The target is 4a-hydroxytetrahydrobiopterin dehydratase from Chloroflexota.

Target sequence: MNPLRNQTCTPIDESTNPLSESEIAELQSNAPHWEVETENNVKHLKRQFAFPDFSGAAAFANAVAEQANTQKHHPRLIIEPGLVLVDWWTKDIGGLHRNDFIMAVYTDDIYARWDLISGEKDEVEEASDESFPASDPPAW

Starting nanobody, numbered sequentially along the chain: QVQLQESGGGLVQAGGSLRLSCAASGSNVGGFPMGWYRQAPGKQREFVAISIGGYTRYAGSVKGRFTISRDNAKNTVYLQMNSLEPEDTAVYYCNVLLGGRDYWGQGTQVTVSA

Predicted starting complex, target first:
């Protein structure tokens, strides 16, 4: 179970410090495909996401933006044909915060179902014989 | 935890229309993958429609007749079903992928009479 998945972003106040190296390492285990990069002495949490075309990339970026607005914490998004770079950091503290890792996990979850929309195995309209790997509906 | 509640099912004659609604509570679902599935008696559950960030995809059997839409302000997804056929008779389930888990509604019965 990923402990960050059921959490929401918290407001940042003046007493908030950026995460330490050891805190980052601990949280990064929940977002193992993300990389920590330093830009102008500020740590950023980045991942690139692949898509078959620009329309898919734009739709993914929009889905991330919807959750960013809900959580009141916003990333940098770079949208290219076939690719979105998502870049989380907390500007007000000049570094990384738990919120950045929470949003990284949300971003991963948004991406997880994208293969159904891409149509990788079938370029025509789908018959319904493809199923999600999803579980059965819960019993009432 | 997110809870999903479907409504709008019922009995309709072939050629008719229904609009299903799925209201989410407990978490904001905007941006997360949401879709509709259905299960006819004695059959496996099958995909109907999905929406992610403005992208939509439909099962071939319903394309052109069904439309998925979302109202993120109301935390709700819809399925507009037109030109209904008896083969569309099923329990329709709403789904969201959130927090690494699929959440399901309890389902709403749609029955299309000849």
């Amino acid at each position: 179970m990923n402990p960050l998945r059921n959490q929401t972003c918290t407001p940042i106040d003046e007493s908030t410090n950026p995460l330490s190296e050891s805190e980052i390492a601990e949280l990064q285990s929940n977002a193992p495909h993300w990389e920590v990069e330093t830009e102008n002495n500020v740590k950023h949490l980045k991942r690139q996401f692949a898509f078959p075309d620009f329309s898919g990339a734009a739709a993914f970026a929009n889905a991330v933006a919807e959750q960013a607005n809900t959580q009141k914490h916003h990333p940098r998004l770079i949208i290219e044909p076939g690719l979105v770079l998502v870049d989380w950091w907390t500007k007000d503290i000049g570094g990384l915060h738990r919120n950045d890792f929470i949003m990284a996990v949300y971003t991963d979850d948004i991406y997880a179902r994208w293969d159904l929309i891409s149509g990788e195995k079938d370029e025509v309209e789908e018959a319904s014989d493809e199923s999600f790997p999803a579980s059965d509906p819960p019993a009432w | 935890q997110v809870q999903l509640q479907e409504s709008g099912g019922g009995l309709v004659q072939a050629g008719g229309s229904l609009r299903l609604s799925c209201a989410a509570s407990g978490s904001n679902v905007g941006g997360f993958p949401m879709g509709w599935y259905r299960q006819a008696p004695g059959k496996q559950r099958e995909f109907v429609a999905i929406s992610i960030g403005g992208y939509t995809r439909y099962a071939g059997s319903v394309k052109g007749r069904f439309t998925i839409s979302r109202d993120n302000a109301k935390n709700t997804v819809y399925l507009q079903m037109n030109s209904l056929e008896p083969e569309d008779t099923a329990v329709y389930y709403c789904n969201v992928l959130l927090g690494g888990r699929d959440y399901w509604g309890q389902g709403t019965q749609v029955t299309v009479s000849a």

Every structure and every statement about binding here comes from computation, and none from measurement.

The first mutant, F32M/L98Q, leaves predicted binding essentially unchanged. The substitutions fall in the binder's CDR1 and CDR3. Neither this mutant nor the starting nanobody docks in a reliable pose, so there are no contacts to compare, and the starting sequence remains the parent.

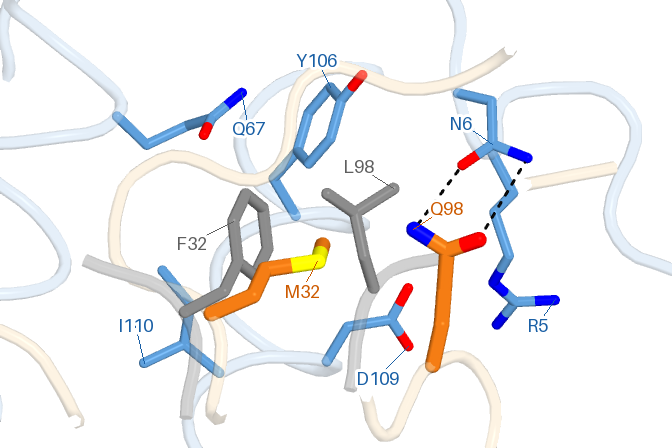
F32M/L98Q with target N6, Y106 and D109, showing old side chains in gray, new ones in orange and target residues in blue. The close-ups each come from a single predicted structure, whose polar contacts are dashed; the text goes by what most predictions agree on, which may be fewer bonds.

G30R/Y55F is predicted to be neutral. Adding a positive charge to CDR1 and removing a hydroxyl from CDR2 still gives no dependable placement on the target, and the parent is kept.

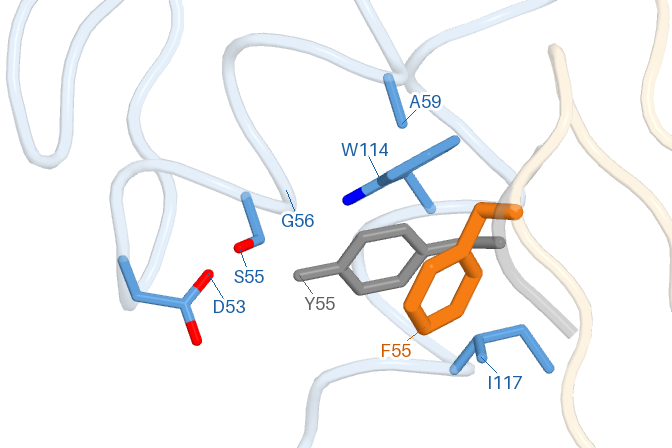
Y55F with target A59, W114 and I117.

G99S/D102P ranks worse than the parent. Both substitutions restrict the CDR3 backbone, and the proline also removes a negative charge, but without a trustworthy pose the loss cannot be traced to a contact.

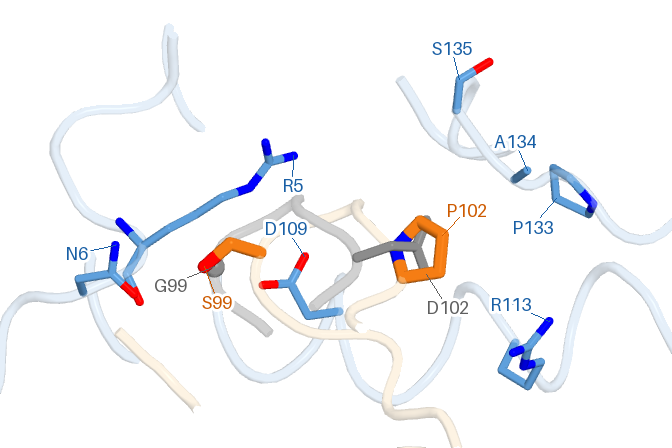
G99S/D102P with target R5, D109 and R113.

With P33M/L97D, predicted affinity is lower. CDR1 trades a rigid proline for a flexible side chain, and CDR3 trades a hydrophobic residue for an acid. The docking remains too uncertain to explain the result.

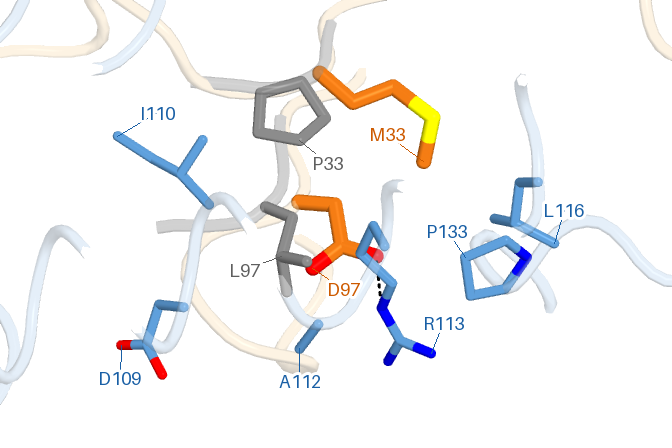
P33M/L97D with target D109, I110 and R113.

F32Y/G53M/G100F is disfavored by the calculation. It adds bulk to all three CDRs, twice at the expense of a glycine, yet produces no credible interface. The starting sequence is still the parent.

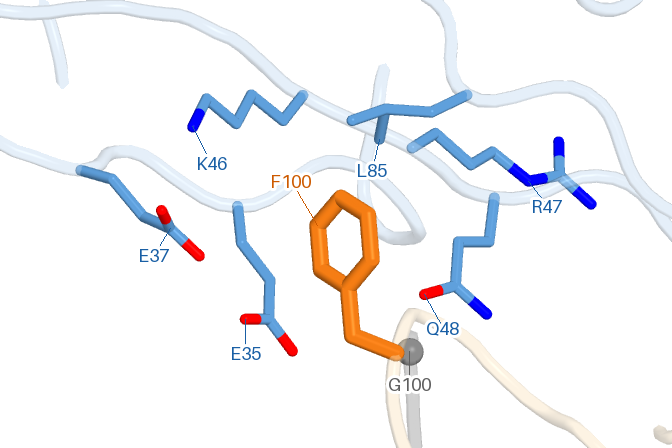
G100F with target E35, K46 and R47, the old binder overlaid on the new pose.

G30N/L98Q/R101E ranks far better and becomes the parent. The nanobody now has a well-defined pose, although the new residues make only glancing contacts: N30 with target Q67 and T70, Q98 with target R5, N6 and D109, and E101 with target M1. The firmer contacts come from unchanged residues, including binder F32 on target Y106 and binder P33 on target D109 and R113. Reversing the charge at 101 may suit the target's amino terminus and nearby R5, but no substitution can be credited alone. L98Q brought no gain when paired with F32M.

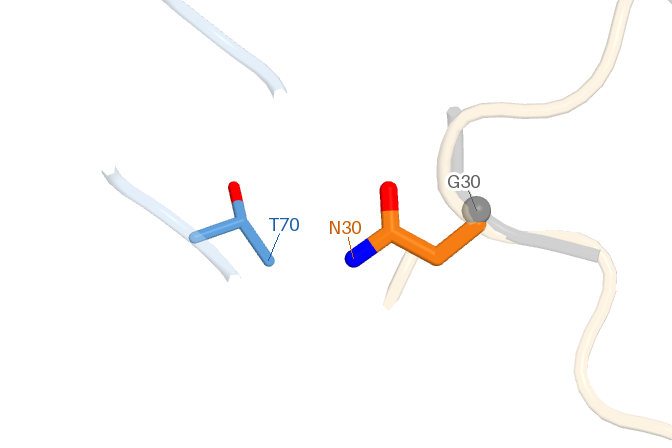
G30N with target T70, the old binder overlaid on the new pose.

Predicted binding is reduced in G53S/G100S. In CDR2, G53 only grazed target E66, whereas S53 packs on target A59 and hydrogen-bonds to the backbone of A59 and A63. In CDR3, position 100 exchanges its backbone hydrogen bond to target D109 for bonds to R5 and N6. The pose shifts, and despite some new packing elsewhere, binder F32 and P33 lose their hold on target Y106, D109 and R113. The added polar contacts apparently do not pay for those given up.

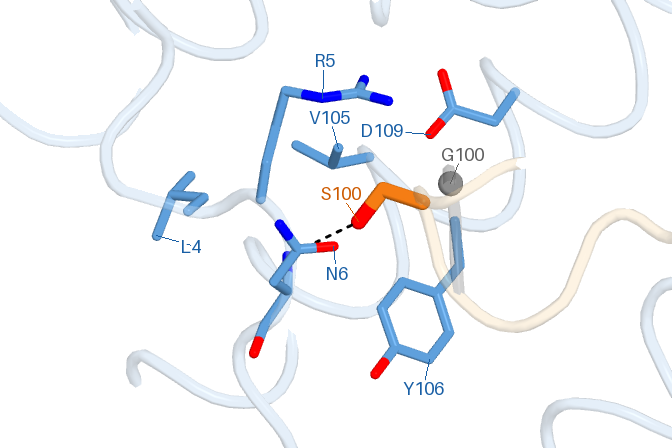
G100S with target R5, N6 and D109, the old binder overlaid on the new pose.

Y55R/G99K/Y103W is predicted to be strongly deleterious, and the pose is no longer reliable. In the parent, binder Y55 packs on target A59, W114 and I117 and hydrogen-bonds to N62, while the backbone of binder G99 bonds to target D109. Binder Y103 only brushes target R5. An arginine on that hydrophobic patch or a lysine in place of the glycine could each be costly, though their effects cannot be separated.

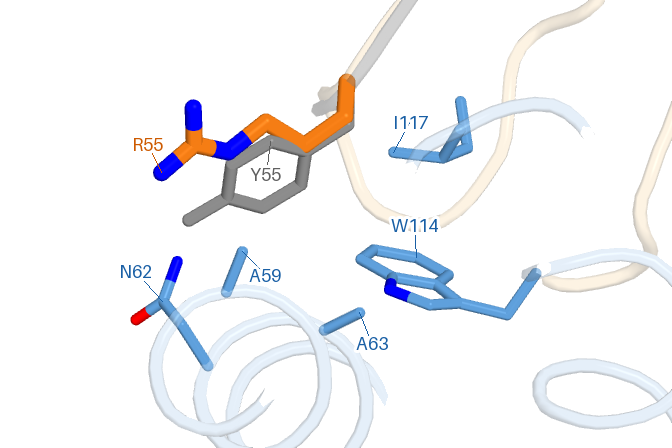
Y55R with target A59, N62, W114 and I117, the mutant overlaid on the parent's pose.

For N28A/G53L, predicted affinity is much higher, and this mutant takes over as parent. Where G53 scarcely reached target E66, L53 packs against A63, E66, Q67 and I110, bridging two helical stretches of the target. The backbone of binder G31 also gains a hydrogen bond to target Q67. In CDR1, N28 had no steady contact and A28 merely grazes target N6, so the leucine is the likelier source of the gain. It plausibly covers nonpolar surface that glycine or serine leaves open. Methionine here did not rescue the starting design, but it came with other substitutions and without a settled pose.

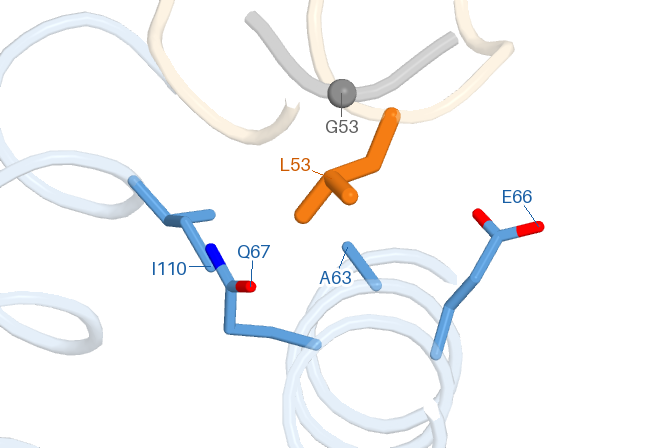
G53L with target A63, E66, Q67 and I110.

The calculation disfavors I52G/Y103W. Binder I52, in CDR2, sits against target I110, R113, W114 and I117, and glycine keeps only a faint contact with I117. W103 packs on target N6, where the tyrosine lightly touched M1 and R5. The pose moves and CDR1 rearranges its hydrogen bonds, losing the one from binder S27 to target N6. Removing a well-packed hydrophobic side chain is the most likely cost.

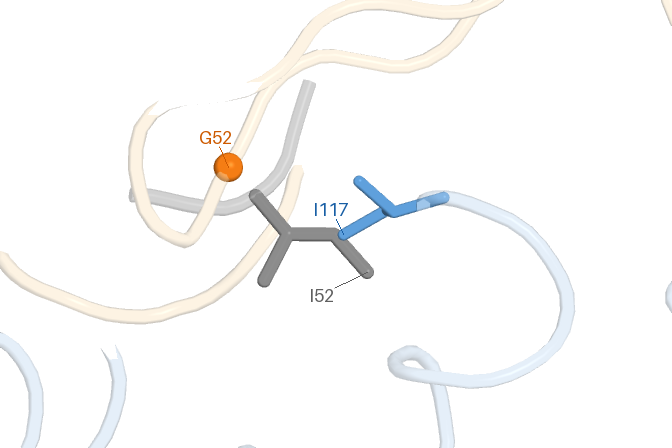
I52G with target I117, the old binder overlaid on the new pose.

I52G/L53V ranks far worse, with no dependable pose. These adjacent binder residues together covered target A63, E66, Q67, I110, R113, W114 and I117. Deleting one side chain and shortening the other probably leaves too little to anchor CDR2.

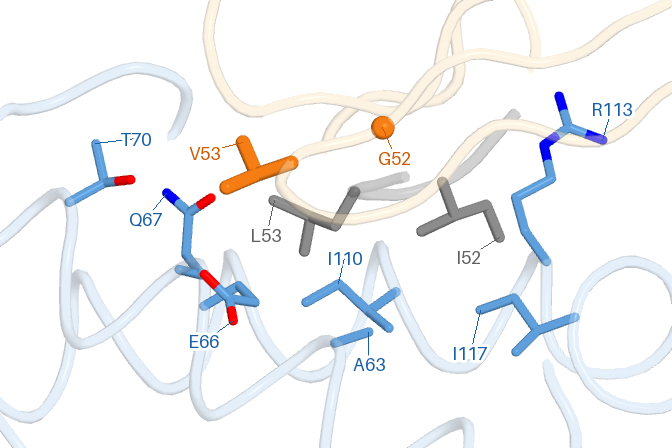
I52G/L53V with target A63, Q67, I110 and I117.

Predicted binding is sharply reduced by F32M/I52G/Y55T. G52 again only skims target I117, and T55 keeps I117 but loses the tyrosine's contacts with A59, A63 and W114. In the shifted pose, M32 lies on target Y106, D109 and I110, where phenylalanine lay on N6 and Y106. Neither 52 nor 55 now reaches target W114, which suggests that this patch needs larger side chains. The parent is unchanged.

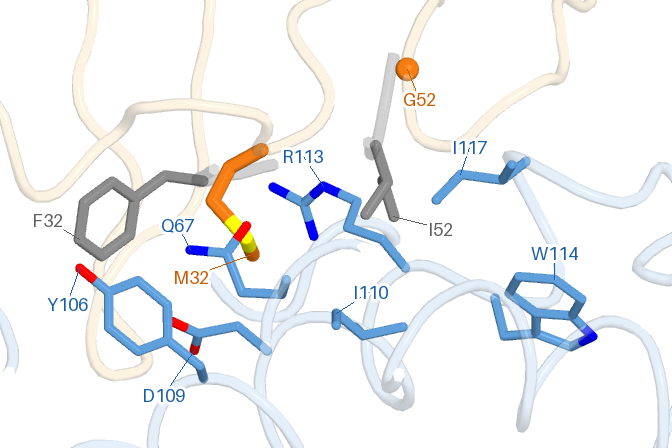
F32M/I52G with target Y106, I110, W114 and I117.

S27L/D102E/Y103W is strongly disfavored by the calculation. Leucine cannot make the hydrogen bond that binder S27 forms with target N6, and it only brushes that residue. In CDR3, E102 preserves the aspartate's salt bridge to target R113 and adds packing, while W103 settles on target M1. The lost hydrogen bond and a shift in pose may contribute, but the contacts do not fully explain so large a drop.

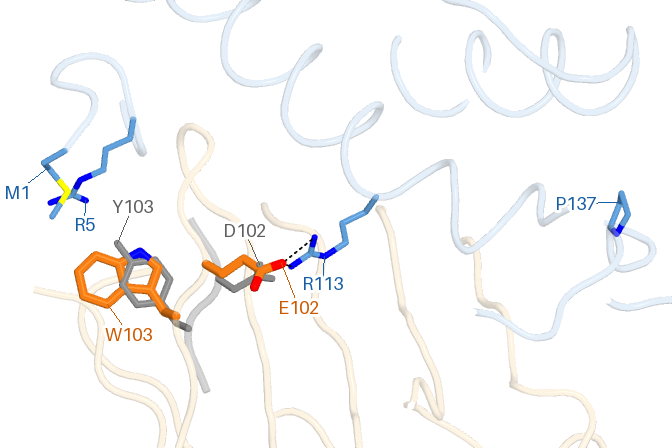
D102E/Y103W with target M1, R5 and R113.

F32M/D102E gives a lower predicted affinity. M32 packs on target N6 and Y106 just as phenylalanine does, and E102 keeps the salt bridge to target R113. The pose shifts, but the contacts offer no clear cause. The flat ring and the shorter acid may simply hold this geometry better than their more flexible replacements.

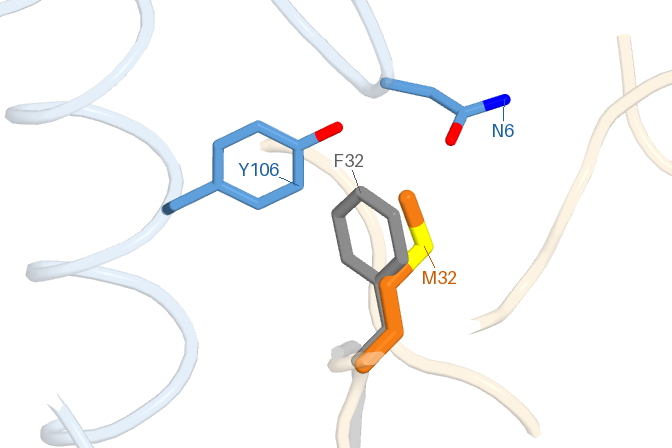
F32M with target N6 and Y106, the old binder overlaid on the new pose.

S27L/F32M/Y103W ranks much worse than the parent. L27 gives up the hydrogen bond to target N6 and packs on Y106, M32 moves from target N6 and Y106 to Y106 and I110, and W103 rests on target R5. As the pose shifts, new packing appears, but binder G31 loses its bond to target Q67, binder I52 leaves target I110, and framework F47 leaves target L116. The extra hydrophobic bulk seems to displace the nanobody more than it fills any space.

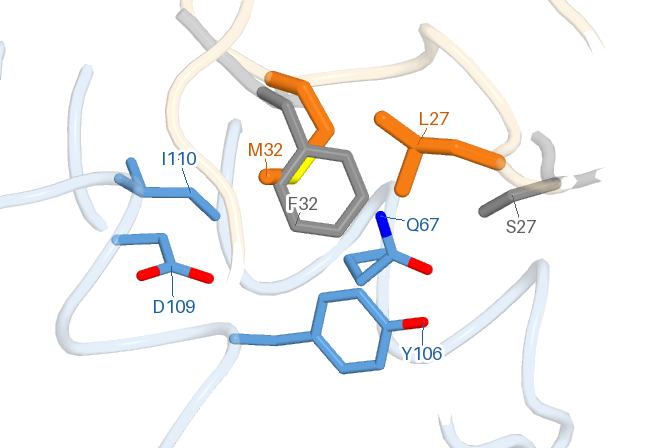
S27L/F32M with target Q67, Y106 and I110, the old binder overlaid on the new pose.

Y55H/R57N is predicted to be beneficial and becomes the parent. Both positions are in CDR2. H55 retains the tyrosine's packing on target A59, W114 and I117, though not on A63. R57 hydrogen-bonded to the backbone of target L116 and packed on L116, I117 and G119. N57 packs only on I117 but bonds to the backbones of both L116 and I117. Binder I50 also loses contact with target R113, so the gain comes with less packing. A short amide may fit the exposed backbone at this helix end better, although the histidine could contribute too.

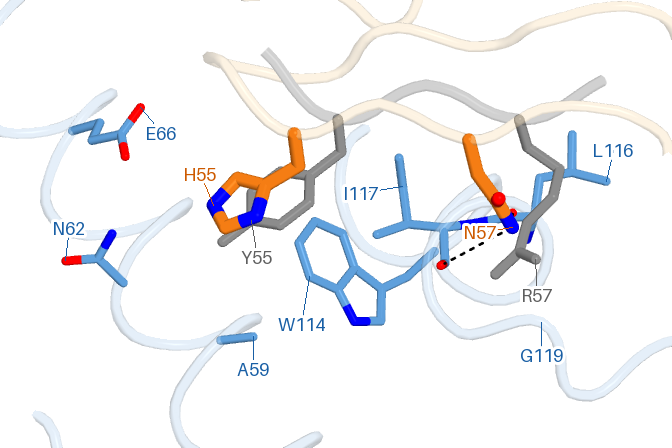
Y55H/R57N with target A59, W114, L116 and I117.

With I50F/N57S/G99P, predicted affinity is far lower and no reliable pose remains. Phenylalanine may crowd target L116 and I117, on which binder I50 packs, and serine may be too short to reproduce the backbone bonds of N57. Proline has no amide hydrogen and restricts the loop, threatening the bond from binder G99 to target D109. Any of the three could be responsible.

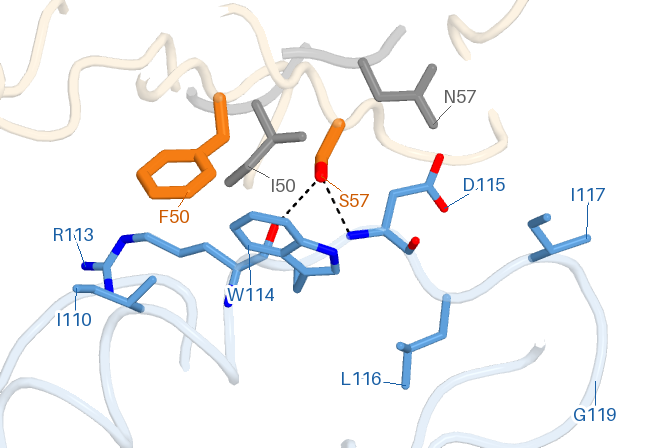
I50F/N57S with target W114, L116 and I117.

The best design is therefore the Y55H/R57N mutant, which carries N28A/G30N/G53L/Y55H/R57N/L98Q/R101E relative to the start. It ranks far better than the starting nanobody, and its interface is predicted with confidence.

Final sequence: QVQLQESGGGLVQAGGSLRLSCAASGSAVNGFPMGWYRQAPGKQREFVAISILGHTNYAGSVKGRFTISRDNAKNTVYLQMNSLEPEDTAVYYCNVLQGGEDYWGQGTQVTVSA

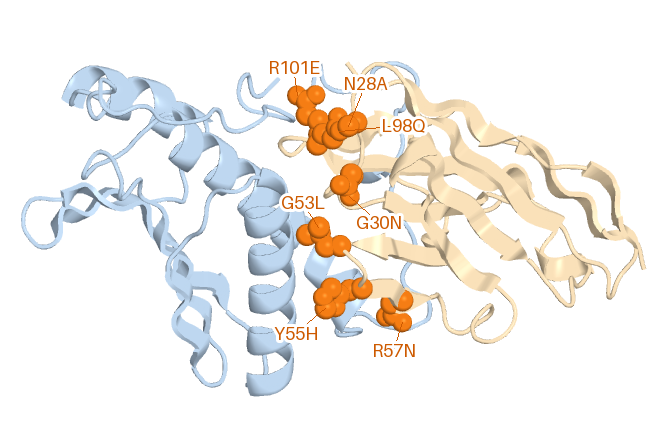
The final complex, with the target in pale blue, the binder in pale orange and side chains that differ from the start as orange spheres.

On this target, the predictions favor a CDR2 that covers the helical surface formed by A59, A63, I110, W114, L116 and I117. The preferred binder residues are aliphatic at 50, 52 and 53, with a ring at 55 and an asparagine at 57 to meet the target backbone. In CDR1, they favor S27 bonding to target N6, F32 lying on N6 and Y106, and P33 against D109 and R113.

In CDR3, the favored arrangement has glycines at 99 and 100 offering their backbones to target D109, L97 packing on D109 and R113, and D102 forming a salt bridge with R113. Binder Q98, E101 and Y103 meet target N6, M1 and R5, respectively. The framework contributes as well, with F47 on target L116 and with R45, Y93 and W104 around target F132.

The calculation argues against stripping the side chain from 52, putting arginine or threonine at 55, and replacing the CDR3 glycines. Mutants carrying S27L, D102E or Y103W also rank worse, as do those carrying F32M once a pose is established. Since every substitution came with others, these preferences rest on combinations, and they are most persuasive where a lost contact accompanies the drop in predicted binding.